# Mutations in a minibinder against a Pseudomonas DUF2750 protein

## The starting design

The starting design was a 64-residue minibinder with four strands and a helix, modelled against a DUF2750 domain-containing protein from Pseudomonas.

Target sequence: MQHHPKKISNIVSLSKKERYEYFLRKVTDSMKLWGLFDAGWATLQAENSTIVPLWPEECFAKICATNEWSNLEPQHIDLQSFIDKWIPGLEGDNHLCLIFPTPSDQGMIITAHSLHHDLKRELSQYE

Starting binder sequence: MIKVRKFRREGFVVSIREFDDGTYFISILPEKLSALLAYYDLNYKSEEEAEEKIKEKIEELKKR

This is the structural model for those sequences.
């Protein structure tokens, strides 16, 4: 779906919590989520933790492809594969997720376990 | 049952996870915190296939 520049600006201006809620709705509707990729997936290191940034749509990931991530491109992950394979893997490696960062504001840092729980709750609303 | 093997190789921390459907999820994380990329992949059909990909990807990541 194409977004007008004003809509993109409004969405990135949402609070961290609102962007997290937007992420859950959008990802469960589209059945895909996004990271930044070239040879490997972008990560952050904080307090001895590996953190994987994830976005609800290609355009929001692309906006963040700056500085050390400037050579990375948006790459989607099928939601089913994310739930079935990525989440158990990230949980097992104790890697965290960073949901919907923007160039000016850090996203929600969350465990793969908690993200899984919230995704399942969002999916159950569709029956 | 998920079977997990974790080890260090050539400056990376590697994990291989086998799922009940016979497929694998691998992760490759550089030990040095200055590196900003990790590799995650799935759908390998054998541990031998996953090991071969791990070798290939480590060589690729070392160039970066």
């Amino acid at each position: 779906m194409q977004h007008h520049p004003k809509k993109i600006s409004n969405i990135v201006s949402l609070s961290k919590k609102e962007r997290y809620e937007y992420f859950l709705r959008k990802v469960t509707d589209s059945m895909k989520l996004w990271g930044l990729f070239d040879a490997g997936w972008a990560t952050l290191q904080a307090e001895n933790s590996t953190i994987v940034p994830l976005w609800p749509e290609e355009c929001f990931a692309k906006i963040c492809a700056t500085n050390e991530w400037s050579n990375l491109e948006p790459q989607h992950i099928d939601l089913q594969s994310f739930i079935d394979k990525w989440i158990p893997g990230l949980e097992g490696d104790n890697h965290l997720c960073l949901i919907f960062p923007t160039p000016s504001d850090q996203g929600m840092i969350i465990t793969a376990h908690s993200l899984h729980h919230d995704l399942k709750r969002e999916l159950s609303q569709y029956e | 049952m998920i079977k997990v093997r974790k080890f260090r190789r050539e400056g990376f921390v590697v994990s291989i996870r086998e799922f009940d459907d016979g497929t694998y999820f691998i992760s490759i994380l550089p030990e040095k915190l200055s590196a900003l990329l990790a590799y995650y992949d799935l759908n390998y059909k054998s541990e031998e296939e996953a090991e071969e990909k791990i070798k290939e990807k480590i060589e690729e990541l070392k160039k970066r």

All structures and binding outcomes described here were computed, and none was tested by experiment.

The binder's L36 and A38 paired backbone to backbone with target T43 and W41. Nearby, binder Y40 sat among target W41, V52, W86, L90 and H95. The binder's sheet lay across a target helix, with F19 and F25 supplying nonpolar contact and polar side chains meeting target K85 and D93. The binder's C-terminal end rested against target D38 and A39.

Below, target residues are always labelled as such, and all others belong to the binder. Each variant was made from, and compared with, the current lead, initially the starting design.

## L29T

L29T was predicted to boost binding greatly and became the current lead. In the third strand, leucine had rested on target T50. Threonine kept that contact and also reached target H95, so a smaller, partly polar side chain may suit these polar neighbours. Elsewhere, N43 gained a hydrogen bond to target K85, while R17 lost its packing against target G92 and its salt bridge to target D93.

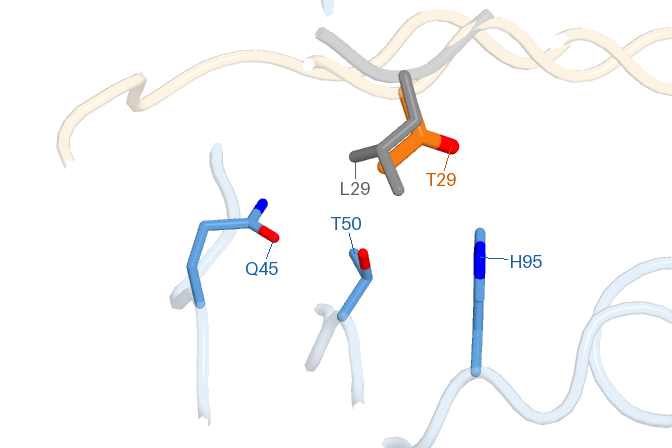
L29T beside target Q45, T50 and H95, with the old side chain in gray, the new one in orange and target residues in blue. Throughout, dashed lines are the polar contacts of just the one model drawn; the discussion ignores those that don't recur across predictions.

## L36A

L36A gave a poorer predicted binder and was dropped. This loop residue kept its backbone hydrogen bonds to target T43, but alanine no longer reached target E68. That lost packing probably mattered, since the variant fell behind even though R17 recovered its contacts with target G92 and D93.

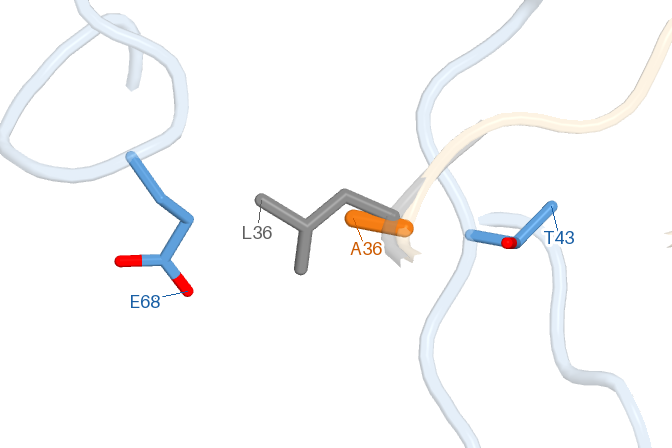
L36A with target T43 and E68.

## S15T+A35S

Together, S15T+A35S were expected to hurt, and neither was kept. In the second strand, S15 had hydrogen-bonded to target D93, which threonine only grazed. Loop position 35 stayed at the fringe of target T43 and Q45. R17 regained its contacts, but T29 lost target T50, N43 its bond to target K85, and R64 its packing on target A39. Threonine's extra methyl may have displaced the hydroxyl at position 15, although the mutations were not tested separately.

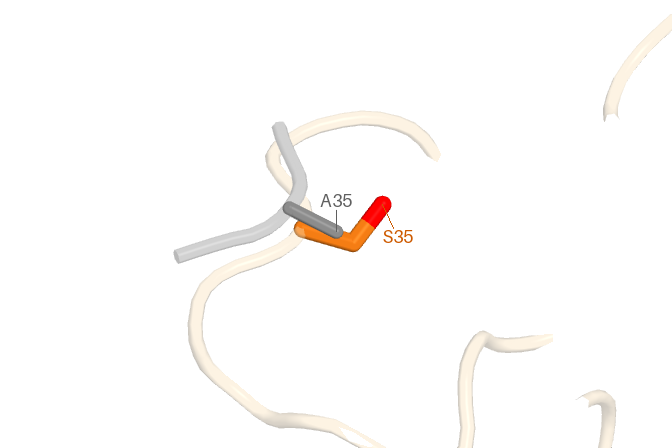
A35S, with no target residue near enough to be drawn.

## D20E+Y44F

D20E+Y44F was predicted to be beneficial, and both mutations entered the current lead. One lengthened an acidic loop residue, and the other removed a hydroxyl from the fourth strand. Neither position held a steady target contact before or after, and Y40 lost its backbone hydrogen bond to target W41. The contacts do not explain the gain.

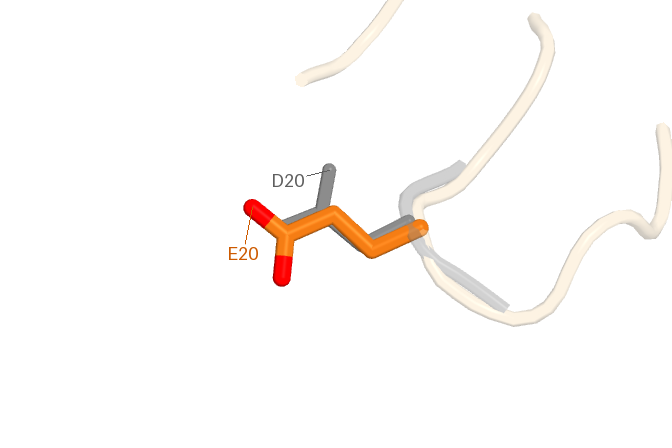
D20E, with no target residue within drawing distance.

## N43M

N43M was predicted to diminish binding sharply and was discarded. The fourth-strand asparagine had hydrogen-bonded to target K85, whereas methionine made no lasting target contact. The Y40 backbone bond to target W41 returned. These modest changes do not readily account for so large a penalty.

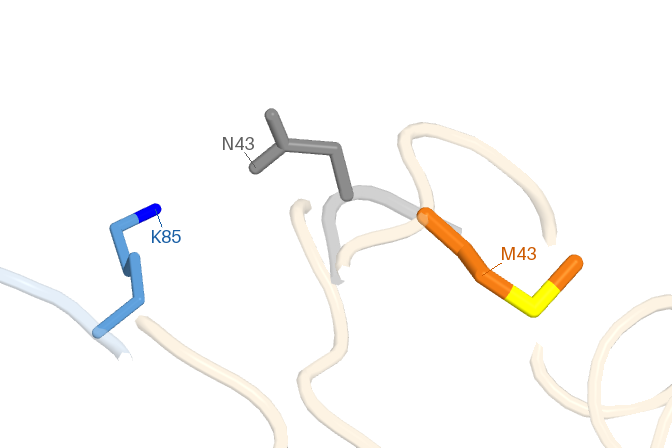
N43M with target K85.

## L33V+E60D

A much poorer predicted binder resulted from L33V+E60D, leaving the current lead unchanged. Both mutations shortened a side chain while preserving its character. In the loop, valine still touched target Q45, but in the helix, aspartate lost the contact E60 had made with target A39. Reduced reach is a plausible cause, though either mutation could have contributed.

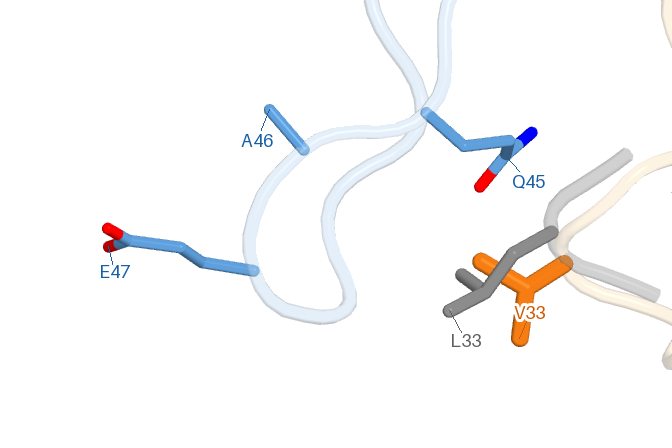
L33V with target Q45, A46 and E47.

## P30G

P30G was predicted to be strongly deleterious and was not retained. The third-strand proline had only brushed target Q45, and glycine made no steady contact. L33 also came away from target Q45, although the Y40 backbone bond returned. Proline restricts the backbone and glycine frees it, so P30 may serve mainly to position the following loop.

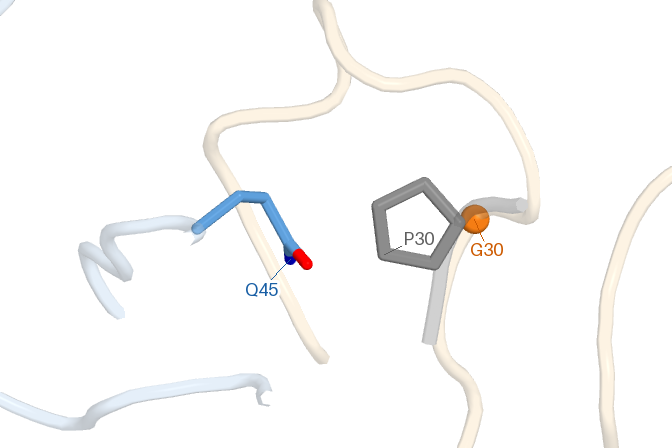
P30G with target Q45.

## R64W

R64W was predicted to be neutral, and arginine stayed. At the C-terminus, a salt bridge to target D38 gave way to tryptophan packing against target D38 and L72. The new packing may have offset the lost charge pair, or this terminal position may contribute little.

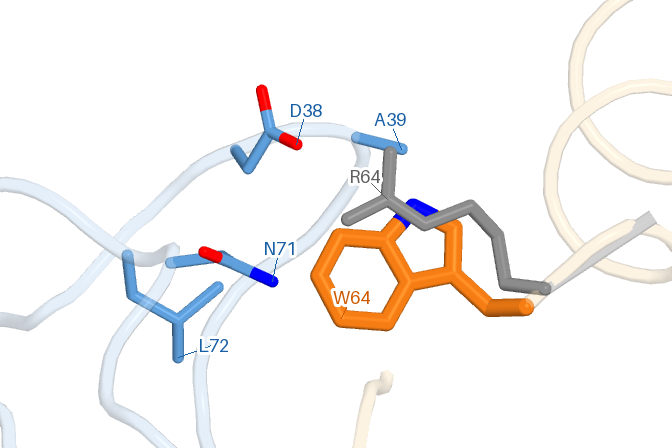
R64W with target D38, A39, N71 and L72.

## R17H+N43Y

R17H+N43Y was expected to hurt considerably and was set aside. In the current lead's model, R17 extended from the second strand to lie against target G92, hydrogen-bond to its backbone and form a salt bridge with target D93. Histidine, shorter and mostly uncharged, touched target G89 and G92 and offered target D93 only a hydrogen bond. Tyrosine at 43 lost the bond to target K85. The missing charge pair is a reasonable suspect, but its effect was not isolated.

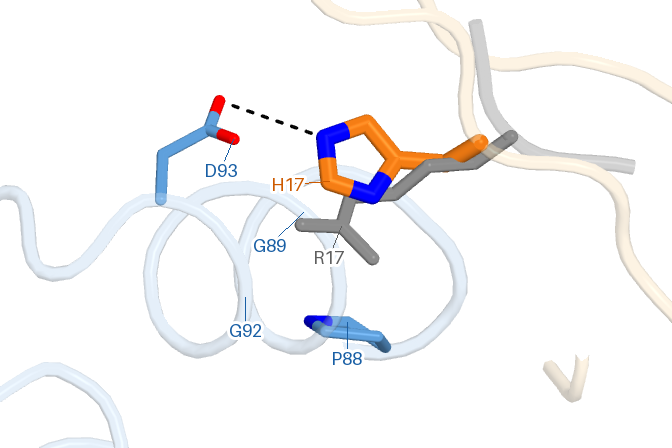
R17H with target P88, G89, G92 and D93.

## N43L

N43L left predicted binding essentially unchanged and was not adopted. Like methionine, leucine gave up the hydrogen bond to target K85 while the Y40 backbone bond reappeared. The asparagine's bond therefore seems dispensable, and the contacts leave open why methionine fared so much worse.

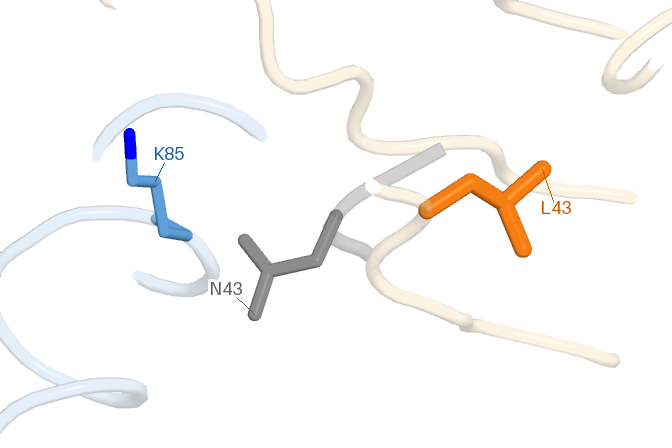
L43 replacing N43 (N43L), with target K85.

## L36Y+E60I

The L36Y+E60I variant was predicted to diminish binding and was dropped. Tyrosine preserved the backbone bonds to target T43 and the packing against target E68, and added target W69. The Y40 backbone bond also returned. Isoleucine at 60, however, scarcely reached target A39. That loss may have outweighed the added contact, or the bulkier tyrosine may itself have been unfavorable.

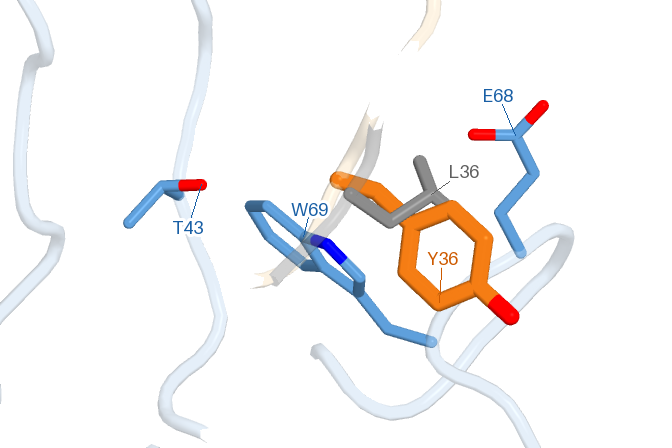
L36Y with target T43, E68 and W69.

## A35D

A35D was expected neither to help nor to hurt, so alanine remained. It had been marginally in touch with target T43 and Q45, and aspartate made no steady contact. The added charge was probably tolerated because this loop position lies at the edge of the interface.

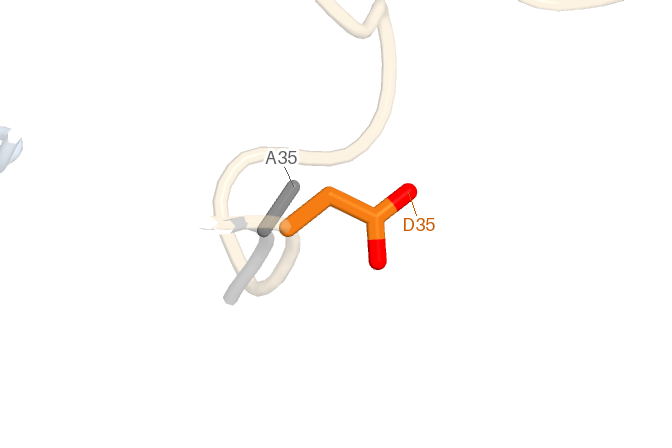
A35D, with no target residue close enough to appear.

## P30N+E60M

P30N+E60M produced a far poorer predicted binder and was rejected. Methionine kept the contact with target A39, while asparagine lost proline's light touch on target Q45. Other packing disappeared too: T29 with target H95, L36 with target E68, and Y39 with target F37. Together with P30G, this suggests that proline organizes this stretch of the binder, although a cost from E60M cannot be excluded.

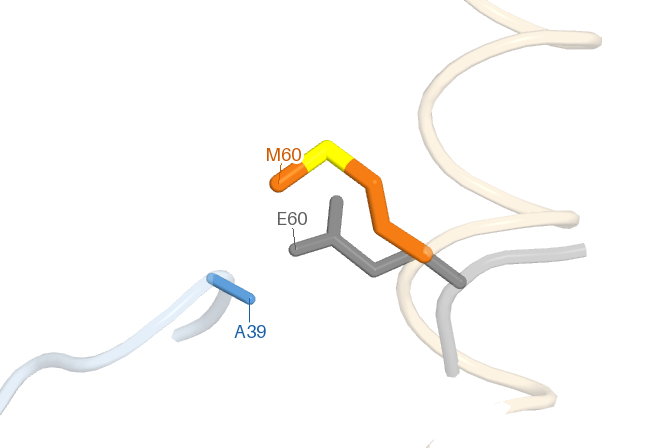
E60M with target A39.

## A38I+Y40H

A38I+Y40H was predicted to be highly deleterious and was not carried forward. A38 had paired with the backbone of target W41, and Y40, in the fourth strand, had filled a largely hydrophobic site while hydrogen-bonding to target H95. The variant could not be placed reliably on the target, so its contacts are unknown. Histidine may be too small and polar for the site, and isoleucine may crowd the backbone pairing.

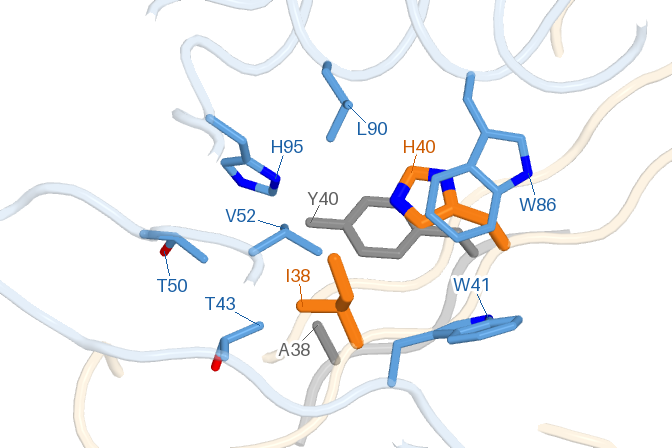
A38I and Y40H with target W41, T43, T50, V52, W86, L90 and H95.

## Y40A

On its own, Y40A was predicted to diminish binding severely, and tyrosine was retained. Alanine removed the ring that lay against target W41, V52, W86, L90 and H95, along with the hydroxyl that bonded to target H95. Again, no dependable binding arrangement emerged. Because a single mutation sufficed, Y40 appears to anchor the interface.

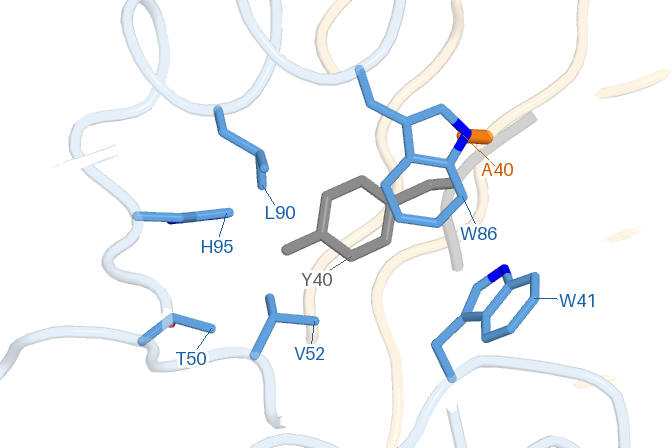
Y40A with target W41, T50, V52, W86, L90 and H95.

## R17L+E60I

R17L+E60I was expected to hurt greatly and was discarded. Leucine touched target G89 but replaced neither arginine's hydrogen bond to target G92 nor its salt bridge to target D93. Isoleucine again only skimmed target A39, and F25 lost contact with target W86. The result fits a preference for arginine at 17, with the caveat that E60I had also appeared in another poorer variant.

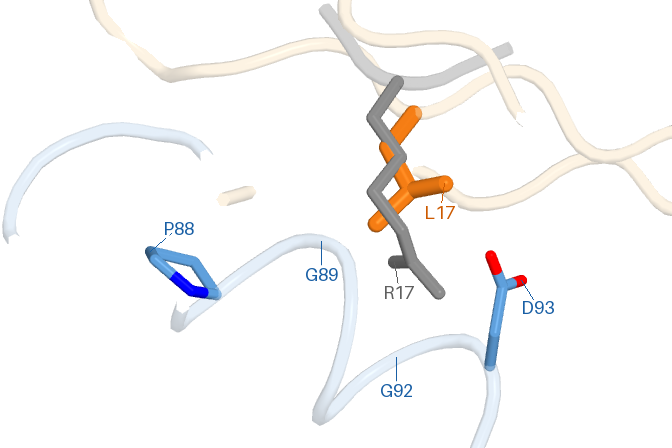
R17L with target P88, G89, G92 and D93.

## L37R

L37R was a poorer predicted binder, and the current lead stood. Arginine maintained this loop residue's packing against target G40 and L72. It added hydrogen bonds to target N71 and the backbone of target D38, plus a backbone bond involving target T43, and the Y40 backbone bond returned. These gains do not explain the decline. Partly burying a charge may have cost more than the new bonds repaid.

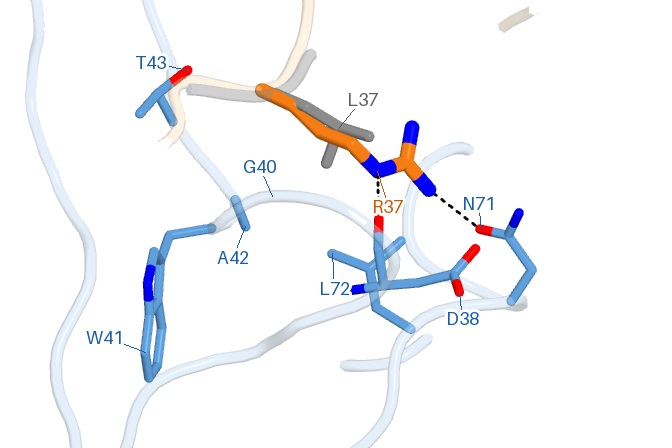
L37R with target D38, G40, T43, N71, L72 and their neighbours.

## L42A

L42A was predicted to boost binding and joined the current lead. Alanine in the fourth strand still touched target K85, as leucine had, and Y40 regained its backbone bond to target W41. A smaller side chain may let the strand settle more comfortably. The restored bond alone is an insufficient explanation, because it also appeared in several poorer variants.

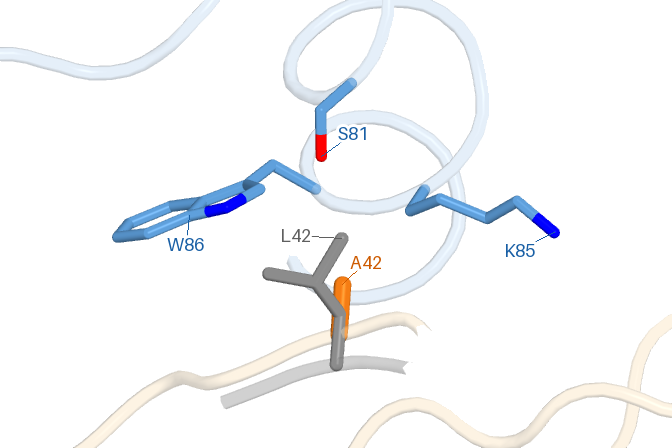
L42A with target S81, K85 and W86.

## The final design: D20E+L29T+L42A+Y44F

The best design carried D20E+L29T+L42A+Y44F. It was a far better predicted binder than the starting design, and its interface was modelled with confidence.

Final binder sequence: MIKVRKFRREGFVVSIREFEDGTYFISITPEKLSALLAYYDANFKSEEEAEEKIKEKIEELKKR

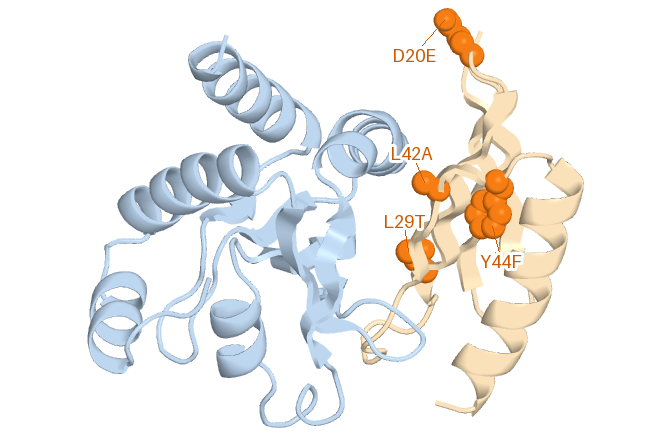
The final complex, with the target in pale blue, the binder in pale orange and side chains that differ from the start as orange spheres.

## What this target wants from a binder

The predictions favor a tyrosine at position 40, seated among target W41, V52, W86, L90 and H95, alongside backbone pairing from positions 36 and 38 to target T43 and W41. Around this anchor, they favor leucines at 36 and 37 and proline at 30, which probably shapes the loop. Against the target helix, the best design kept aromatic F19 and F25, with S15, R17 and S27 engaging target D93 and D21 and T23 engaging target K85. Of these, only S15 and R17 were varied, always with another mutation. The support for L33 and E60 likewise came from paired mutations.

Smaller side chains were preferred to leucine at 29 (threonine) and 42 (alanine), while positions 35 and 64 each tolerated a very different residue. The predictions argue against shrinking Y40 or L36, replacing P30, putting arginine at 37 or methionine at 43, and probably against weakening the polar contacts with target D93. Added contacts alone did not ensure better predicted binding.